Side-chain chemistry of a minibinder against a DUF386 domain-containing protein

The site on this DUF386 domain-containing protein from Negativicutes poses a mixed chemical problem. Nonpolar side chains from a helix, a loop and a strand lie alongside arginines and glutamates, so a binder must cover a water-repelling surface while accommodating charges of both signs. All structures and outcomes described here are computed predictions, and none has been checked by experiment.

Target sequence: MIYGNIHQQETYEFLPAAIRRCLTFARTPEFAALATGSHPIEGKECFVNIASYTTKPEAECSWEAHKDYLDIHILSEGSEYIDIAFLENMKLGAYHKDSDYQEVTGKSQARVLLQPGDFLICFPEDGHKPGIAAETPAPLKKGIFKVRI

Starting design, a 66-residue minibinder: SNFFKGGGPLTQSDKEAFIVIILIAANAYKAAAEALKNGEGTEKDLKKALKKLEESIEDYLEALAQ

Predicted structure:
Amino acid sequence: MIYGNIHQQETYEFLPAAIRRCLTFARTPEFAALATGSHPIEGKECFVNIASYTTKPEAECSWEAHKDYLDIHILSEGSEYIDIAFLENMKLGAYHKDSDYQEVTGKSQARVLLQPGDFLICFPEDGHKPGIAAETPAPLKKGIFKVRI
Amino acid sequence: SNFFKGGGPLTQSDKEAFIVIILIAANAYKAAAEALKNGEGTEKDLKKALKKLEESIEDYLEALAQ
Repeated sequence: MIYGNIHQQETYEFLPAAIRRCLTFARTPEFAALATGSHPIEGKECFVNIASYTTKPEAECSWEAHKDYLDIHILSEGSEYIDIAFLENMKLGAYHKDSDYQEVTGKSQARVLLQPGDFLICFPEDGHKPGIAAETPAPLKKGIFKVRI
Repeated sequence: SNFFKGGGPLTQSDKEAFIVIILIAANAYKAAAEALKNGEGTEKDLKKALKKLEESIEDYLEALAQ
């Protein structure tokens, strides 16, 4: 997993081109203005899901992981905590192939705060629990880029 | 209005961002055309999506000319 900010361009020049273009696009007003829903970029190889929801107490949030895609979580409005843990330290539940969704349970190893422009890259070995309220439940808007591995 | 307007030529990173914007608009236009064909969309939706695609291409061409 990689935790960073989209405005630190030089810091992330080492990333693969497929990831860098997502971070570059996220700096544009067009990203912040995208409607909720799924937006294809390159067929099934790359797309972005725009989500708007109200954050919740940690106990009401769910762990997840993905097998076929990496995630790039980028906030455009509001804030959230995301709990993270290495998948090898967790219990795997059902895998939903149609949505590339791995159910996961286990203990958190770390927590990151995402504010507008912050990102978290989650690879297939990275369990993550997004949507956690930083103080009280509050609305957010974010993009979740999916890049096929 | 153009995030990428600076004092010099477009960087490779700038071009990549313009291309992502165009690709999203192109896929939205394709989806609107498919929805209209299937009776699930409107001609207004299709025209709106086409206009956004045309604007995204024009913005890129304008930035390249600088």

The binder meets the target mainly through its first helix and the loop preceding it. Each mutation is made in the binder and judged against the working design, meaning the best sequence found up to that point.

1. N27A alters a first-helix asparagine that rests against target P40 and hydrogen-bonds to the backbone of target P40 and I41. The mutation is predicted to leave a poorer binder than the working design, and it is dropped. The mutant cannot be placed reliably on the target, plausibly because alanine has no amide with which to fasten the helix to that strand.

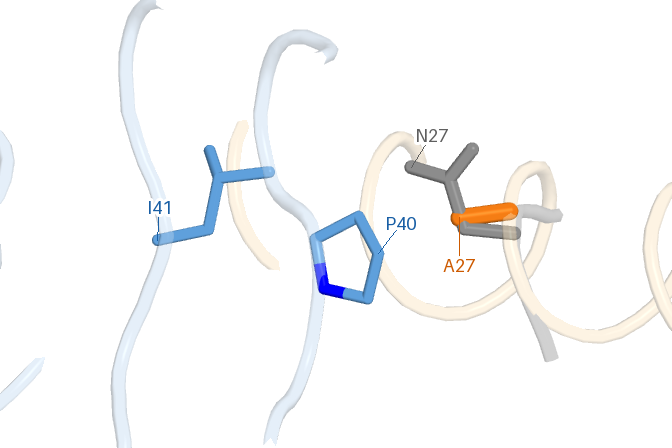
N27A beside target P40 and I41, with the old side chain gray, the new one orange and target residues blue. Each close-up shows one of several predicted models, with close polar atoms joined by dashes; only those that persist from model to model count as bonds in the text.

2. S13D replaces a first-helix serine that hydrogen-bonds to target T24. In this mutant, the predicted hold on the target is far stronger, and S13D enters the working design. The aspartate trades the hydrogen bond for a salt bridge with target R20. Pairing a carboxylate with this arginine probably secures the early part of the helix better than a neutral hydroxyl can.

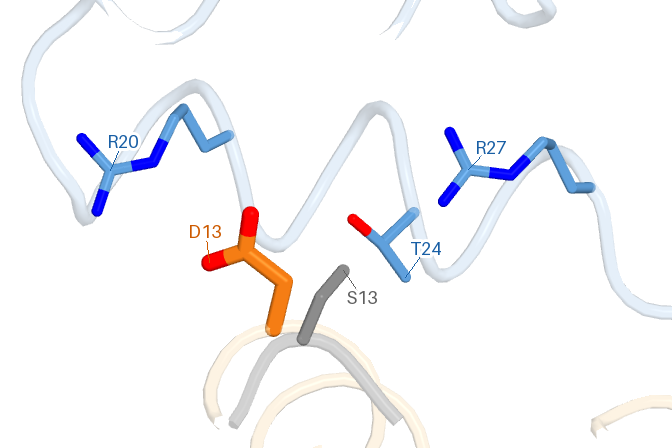
S13D with target R20, T24 and R27.

3. A17G removes the methyl group that the first helix sets against target T24. In terms of predicted binding, the mutant is inferior to the working design and is set aside. Glycine only grazes target T24 and F25, although binder F4 now reaches T24. Lost packing and glycine's low helix propensity may both contribute.

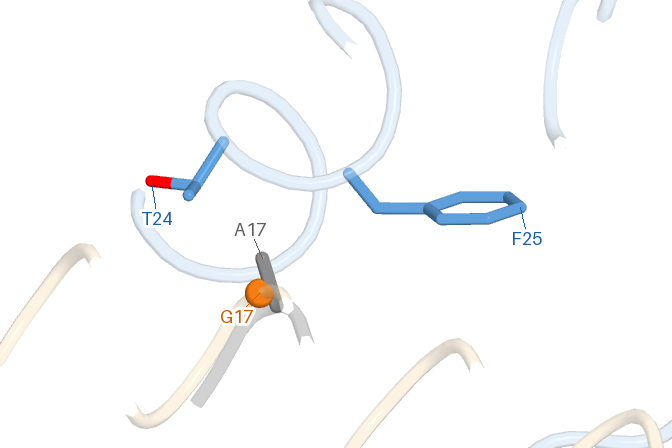
A17G with target T24 and F25.

4. V20G strips away a mid-helix valine that lies against target R21, F25 and I41. The calculations mark it as a heavy loss for binding, and valine stays. No dependable bound arrangement emerges. The valine spans the target's helix and strand, so its removal likely leaves a hollow in the middle of the interface.

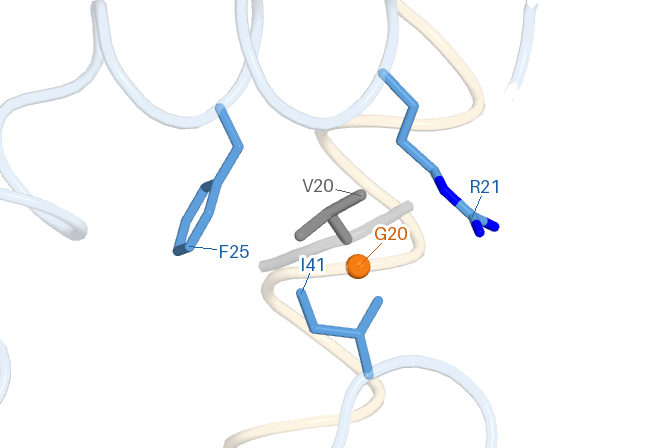
V20G with target R21, F25 and I41.

5. F3L changes a phenylalanine in the binder's opening loop that contacts target P29. Predicted binding drops, and the mutation is not kept. Leucine settles against target T24 and R27 instead, binder I24 picks up target H39, and binder D13 loses its salt bridge to target R20. That broken ion pair may matter more than the missing ring.

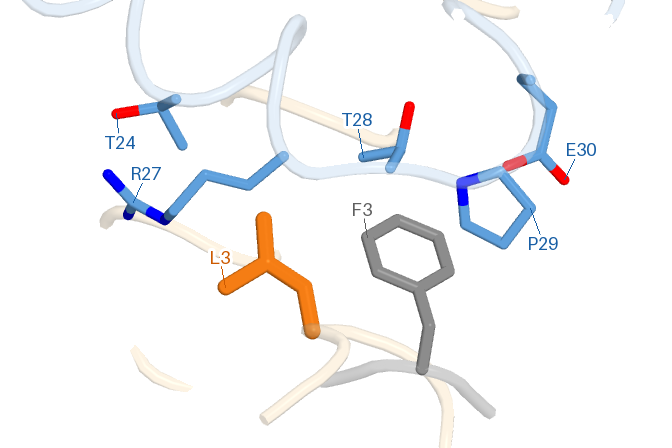
F3L with target T24, R27, T28, P29 and E30.

6. F3Y adds a hydroxyl to the same ring beside target P29. It is predicted to leave the binder essentially unchanged, so phenylalanine remains. Tyrosine keeps the proline contact and hydrogen-bonds to target E30, while binder A17 gains contact with target F25. The new bond may merely replace ones that both groups would make with water.

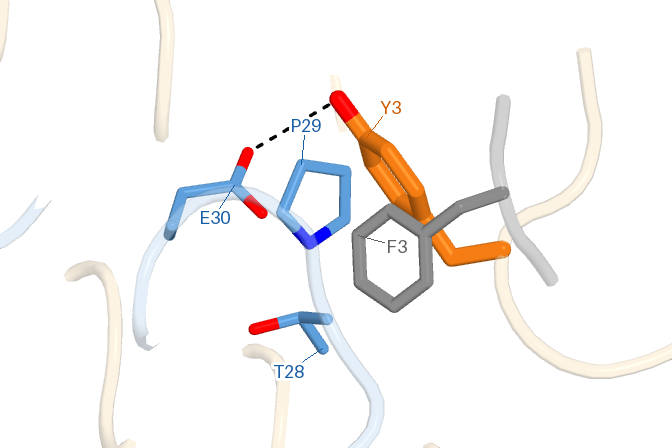
F3Y with target T28, P29 and E30.

7. I24Y exchanges a first-helix isoleucine nestled against target F25, L34 and I41. The modelled hold on the target is far weaker, and the mutant is discarded. Its position on the target is uncertain, but a long, rigid ring with a polar tip probably fits poorly among these nonpolar side chains.

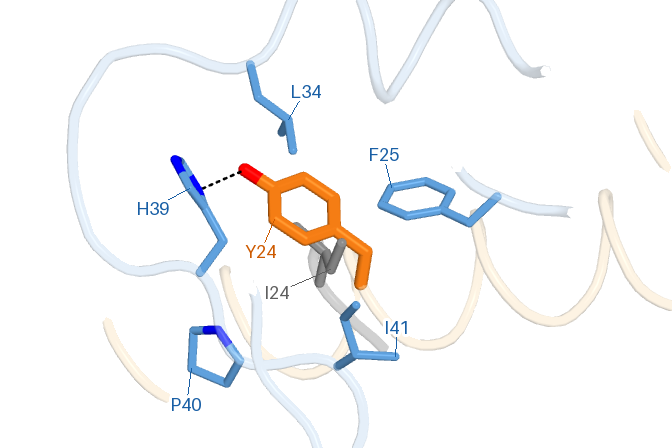
I24Y with target F25, L34, H39, P40 and I41.

8. D14N neutralizes a first-helix aspartate that only brushes target T24. The mutant is predicted to be far inferior to the working design in binding and is not retained. Asparagine brushes T24 just as lightly, and binder F4 loses contact with target T28. These contacts hardly explain so large an effect, though negative charge may be useful near the target's arginine-rich helix.

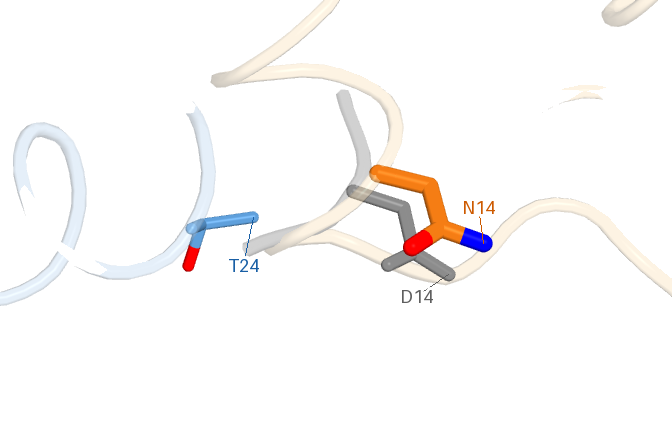
D14N with target T24.

9. L23N makes a polar residue of the first-helix leucine that leans on target I41. This counts as a predicted loss for binding, and leucine stays. The new asparagine hydrogen-bonds to the backbone of target I41, while binder N27 loses its own bond there and binder D13 lies closer against target R20. The mutant seems to give up nonpolar coverage of I41 just to move a hydrogen bond.

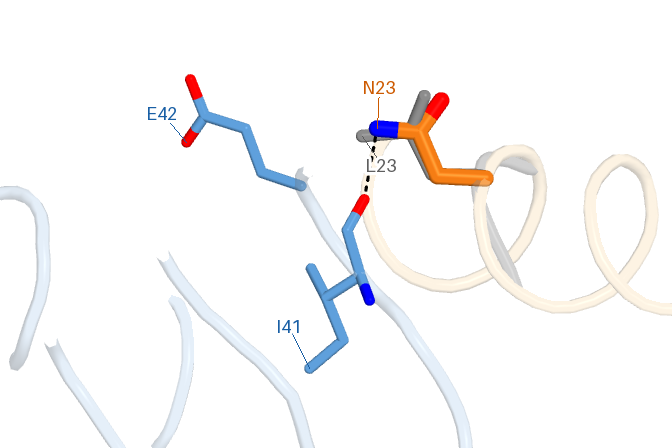
L23N with target I41 and E42.

10. F3I puts a branched aliphatic side chain in place of the loop phenylalanine next to target P29. Predicted binding stays about level, and the working design is unaltered. Isoleucine contacts target T28 instead. An aromatic ring thus appears dispensable, and the poorer result with leucine may reflect that mutant's particular rearrangement.

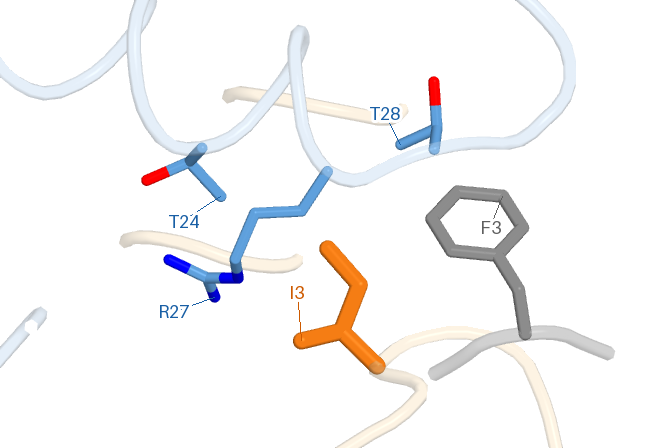
F3I with target T24, R27 and T28, the old binder laid onto the new pose.

11. A17D introduces a carboxylate where the helix alanine sits against target T24. It is predicted to leave a far poorer binder and is abandoned. The model finds no convincing placement for it. A larger, charged group probably cannot be buried so near target T24 and F25. Together with the glycine result, this suggests a snug space suited to a methyl group.

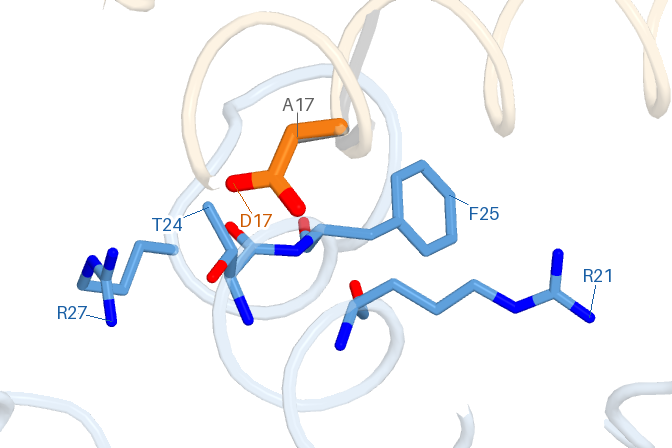
A17D with target R21, T24, F25 and R27, the mutant laid onto the earlier design's pose.

12. F3N substitutes a small amide for the ring that touches target P29. The computed hold on the target is about the same, and phenylalanine is again retained. Asparagine merely skims target R27 and P29, and binder N27 loses its hydrogen bond to the backbone of target I41. Position 3 appears to contribute little, and that particular bond may be expendable too.

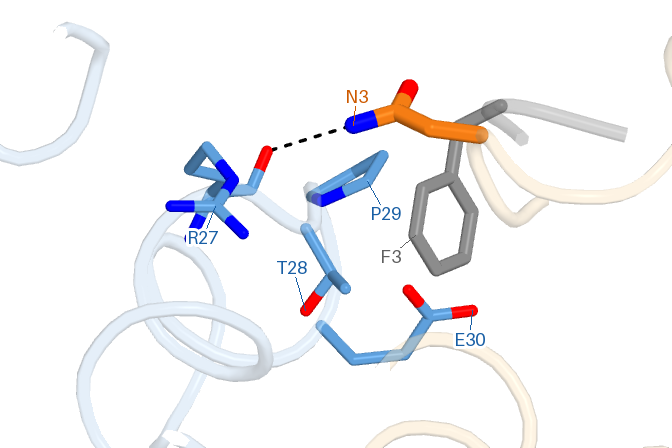
F3N with target R27, T28, P29 and E30.

13. V20A shortens the valine in contact with target R21, F25 and I41. In predicted binding, the mutant falls far below the working design and goes no further. As with glycine, no trustworthy complex results. Since alanine favors helices, the shared cause is more likely lost nonpolar bulk than a loosened backbone.

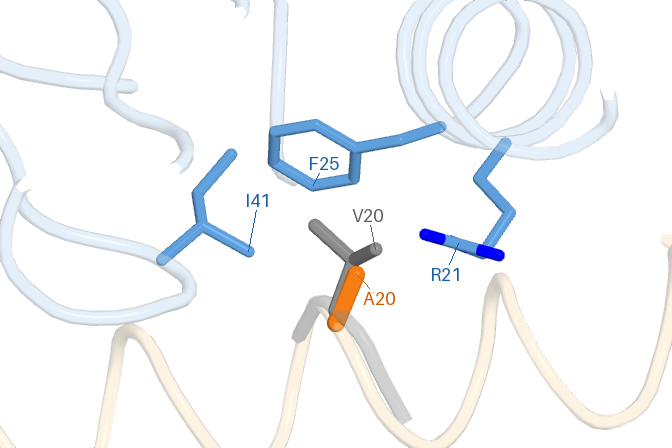
V20A with target R21, F25 and I41.

14. I21V trims one carbon from a first-helix isoleucine touching target F25, T28 and E30. The prediction is a loss for binding, so isoleucine stays. Valine still meets F25 and E30 but no longer reaches T28. Elsewhere, binder F3 gains target E30, binder F4 gains target T24, and binder N27 loses its bond to target I41. The shorter side chain probably fills this space less completely.

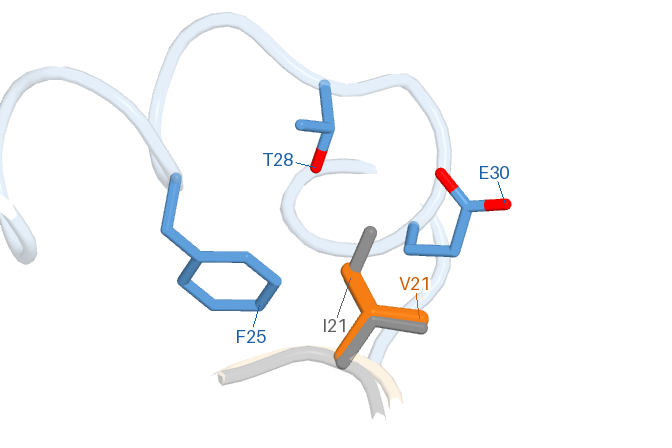
I21V with target F25, T28 and E30.

15. D14E lengthens the aspartate at the fringe of target T24 while preserving its charge. Predicted binding rises, and D14E joins S13D in the working design. Glutamate lightly touches target T24 and R27, binder F4 gains contact with both, and binder D13 sits more closely against target R20. The longer acid may improve electrostatic attraction and let its neighbors settle, although it forms no salt bridge itself.

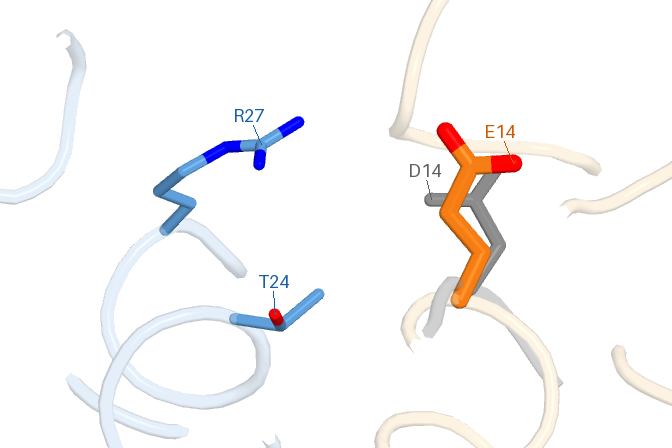
D14E with target T24 and R27.

16. I24L moves the branch point of the isoleucine lying against target F25, L34 and I41. It is predicted to leave binding about unchanged and is not carried forward. Leucine preserves those contacts and adds target H39, while binder D13 gains target T24. Considered alongside tyrosine, this suggests that size and aliphatic character matter more here than exact branching.

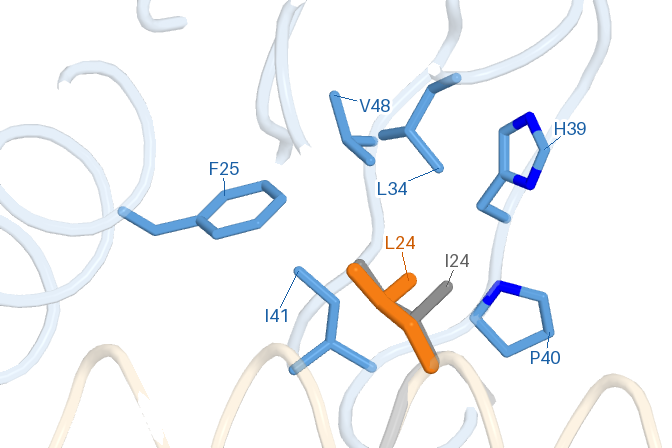
I24L with target F25, L34, H39, P40, I41 and V48.

The best design overall carries S13D+D14E. It is predicted to bind far better than the starting design, and its interface is modelled with confidence.

Final sequence: SNFFKGGGPLTQDEKEAFIVIILIAANAYKAAAEALKNGEGTEKDLKKALKKLEESIEDYLEALAQ

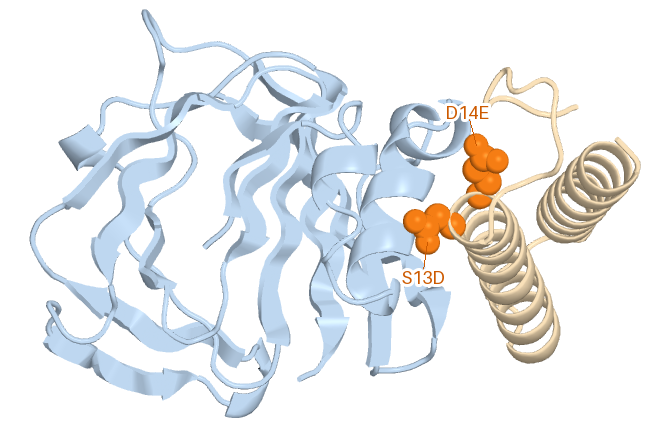
The whole final complex, with the target pale blue, the binder pale orange and side chains that differ from the start as orange spheres.

For this target, the predictions favor a helix with a closely fitted nonpolar face over target F25, L34 and I41. On the binder, that means alanine at 17, valine at 20, isoleucine at 21, leucine at 23, and isoleucine or leucine at 24. They also favor polar groups at both ends of that face: asparagine at 27 for the backbone of target P40 and I41, aspartate at 13 to pair with target R20, and an acid at 14, preferably glutamate. Binder F4 covers target T24, R27 and T28, though it is never varied, while position 3 accepts several side chains but fares worse with leucine. The changes to avoid, by these predictions, are shrinking 17, 20 or 21, placing an acid at 17 or an amide at 23, introducing tyrosine at 24, removing the amide at 27, and neutralizing 14.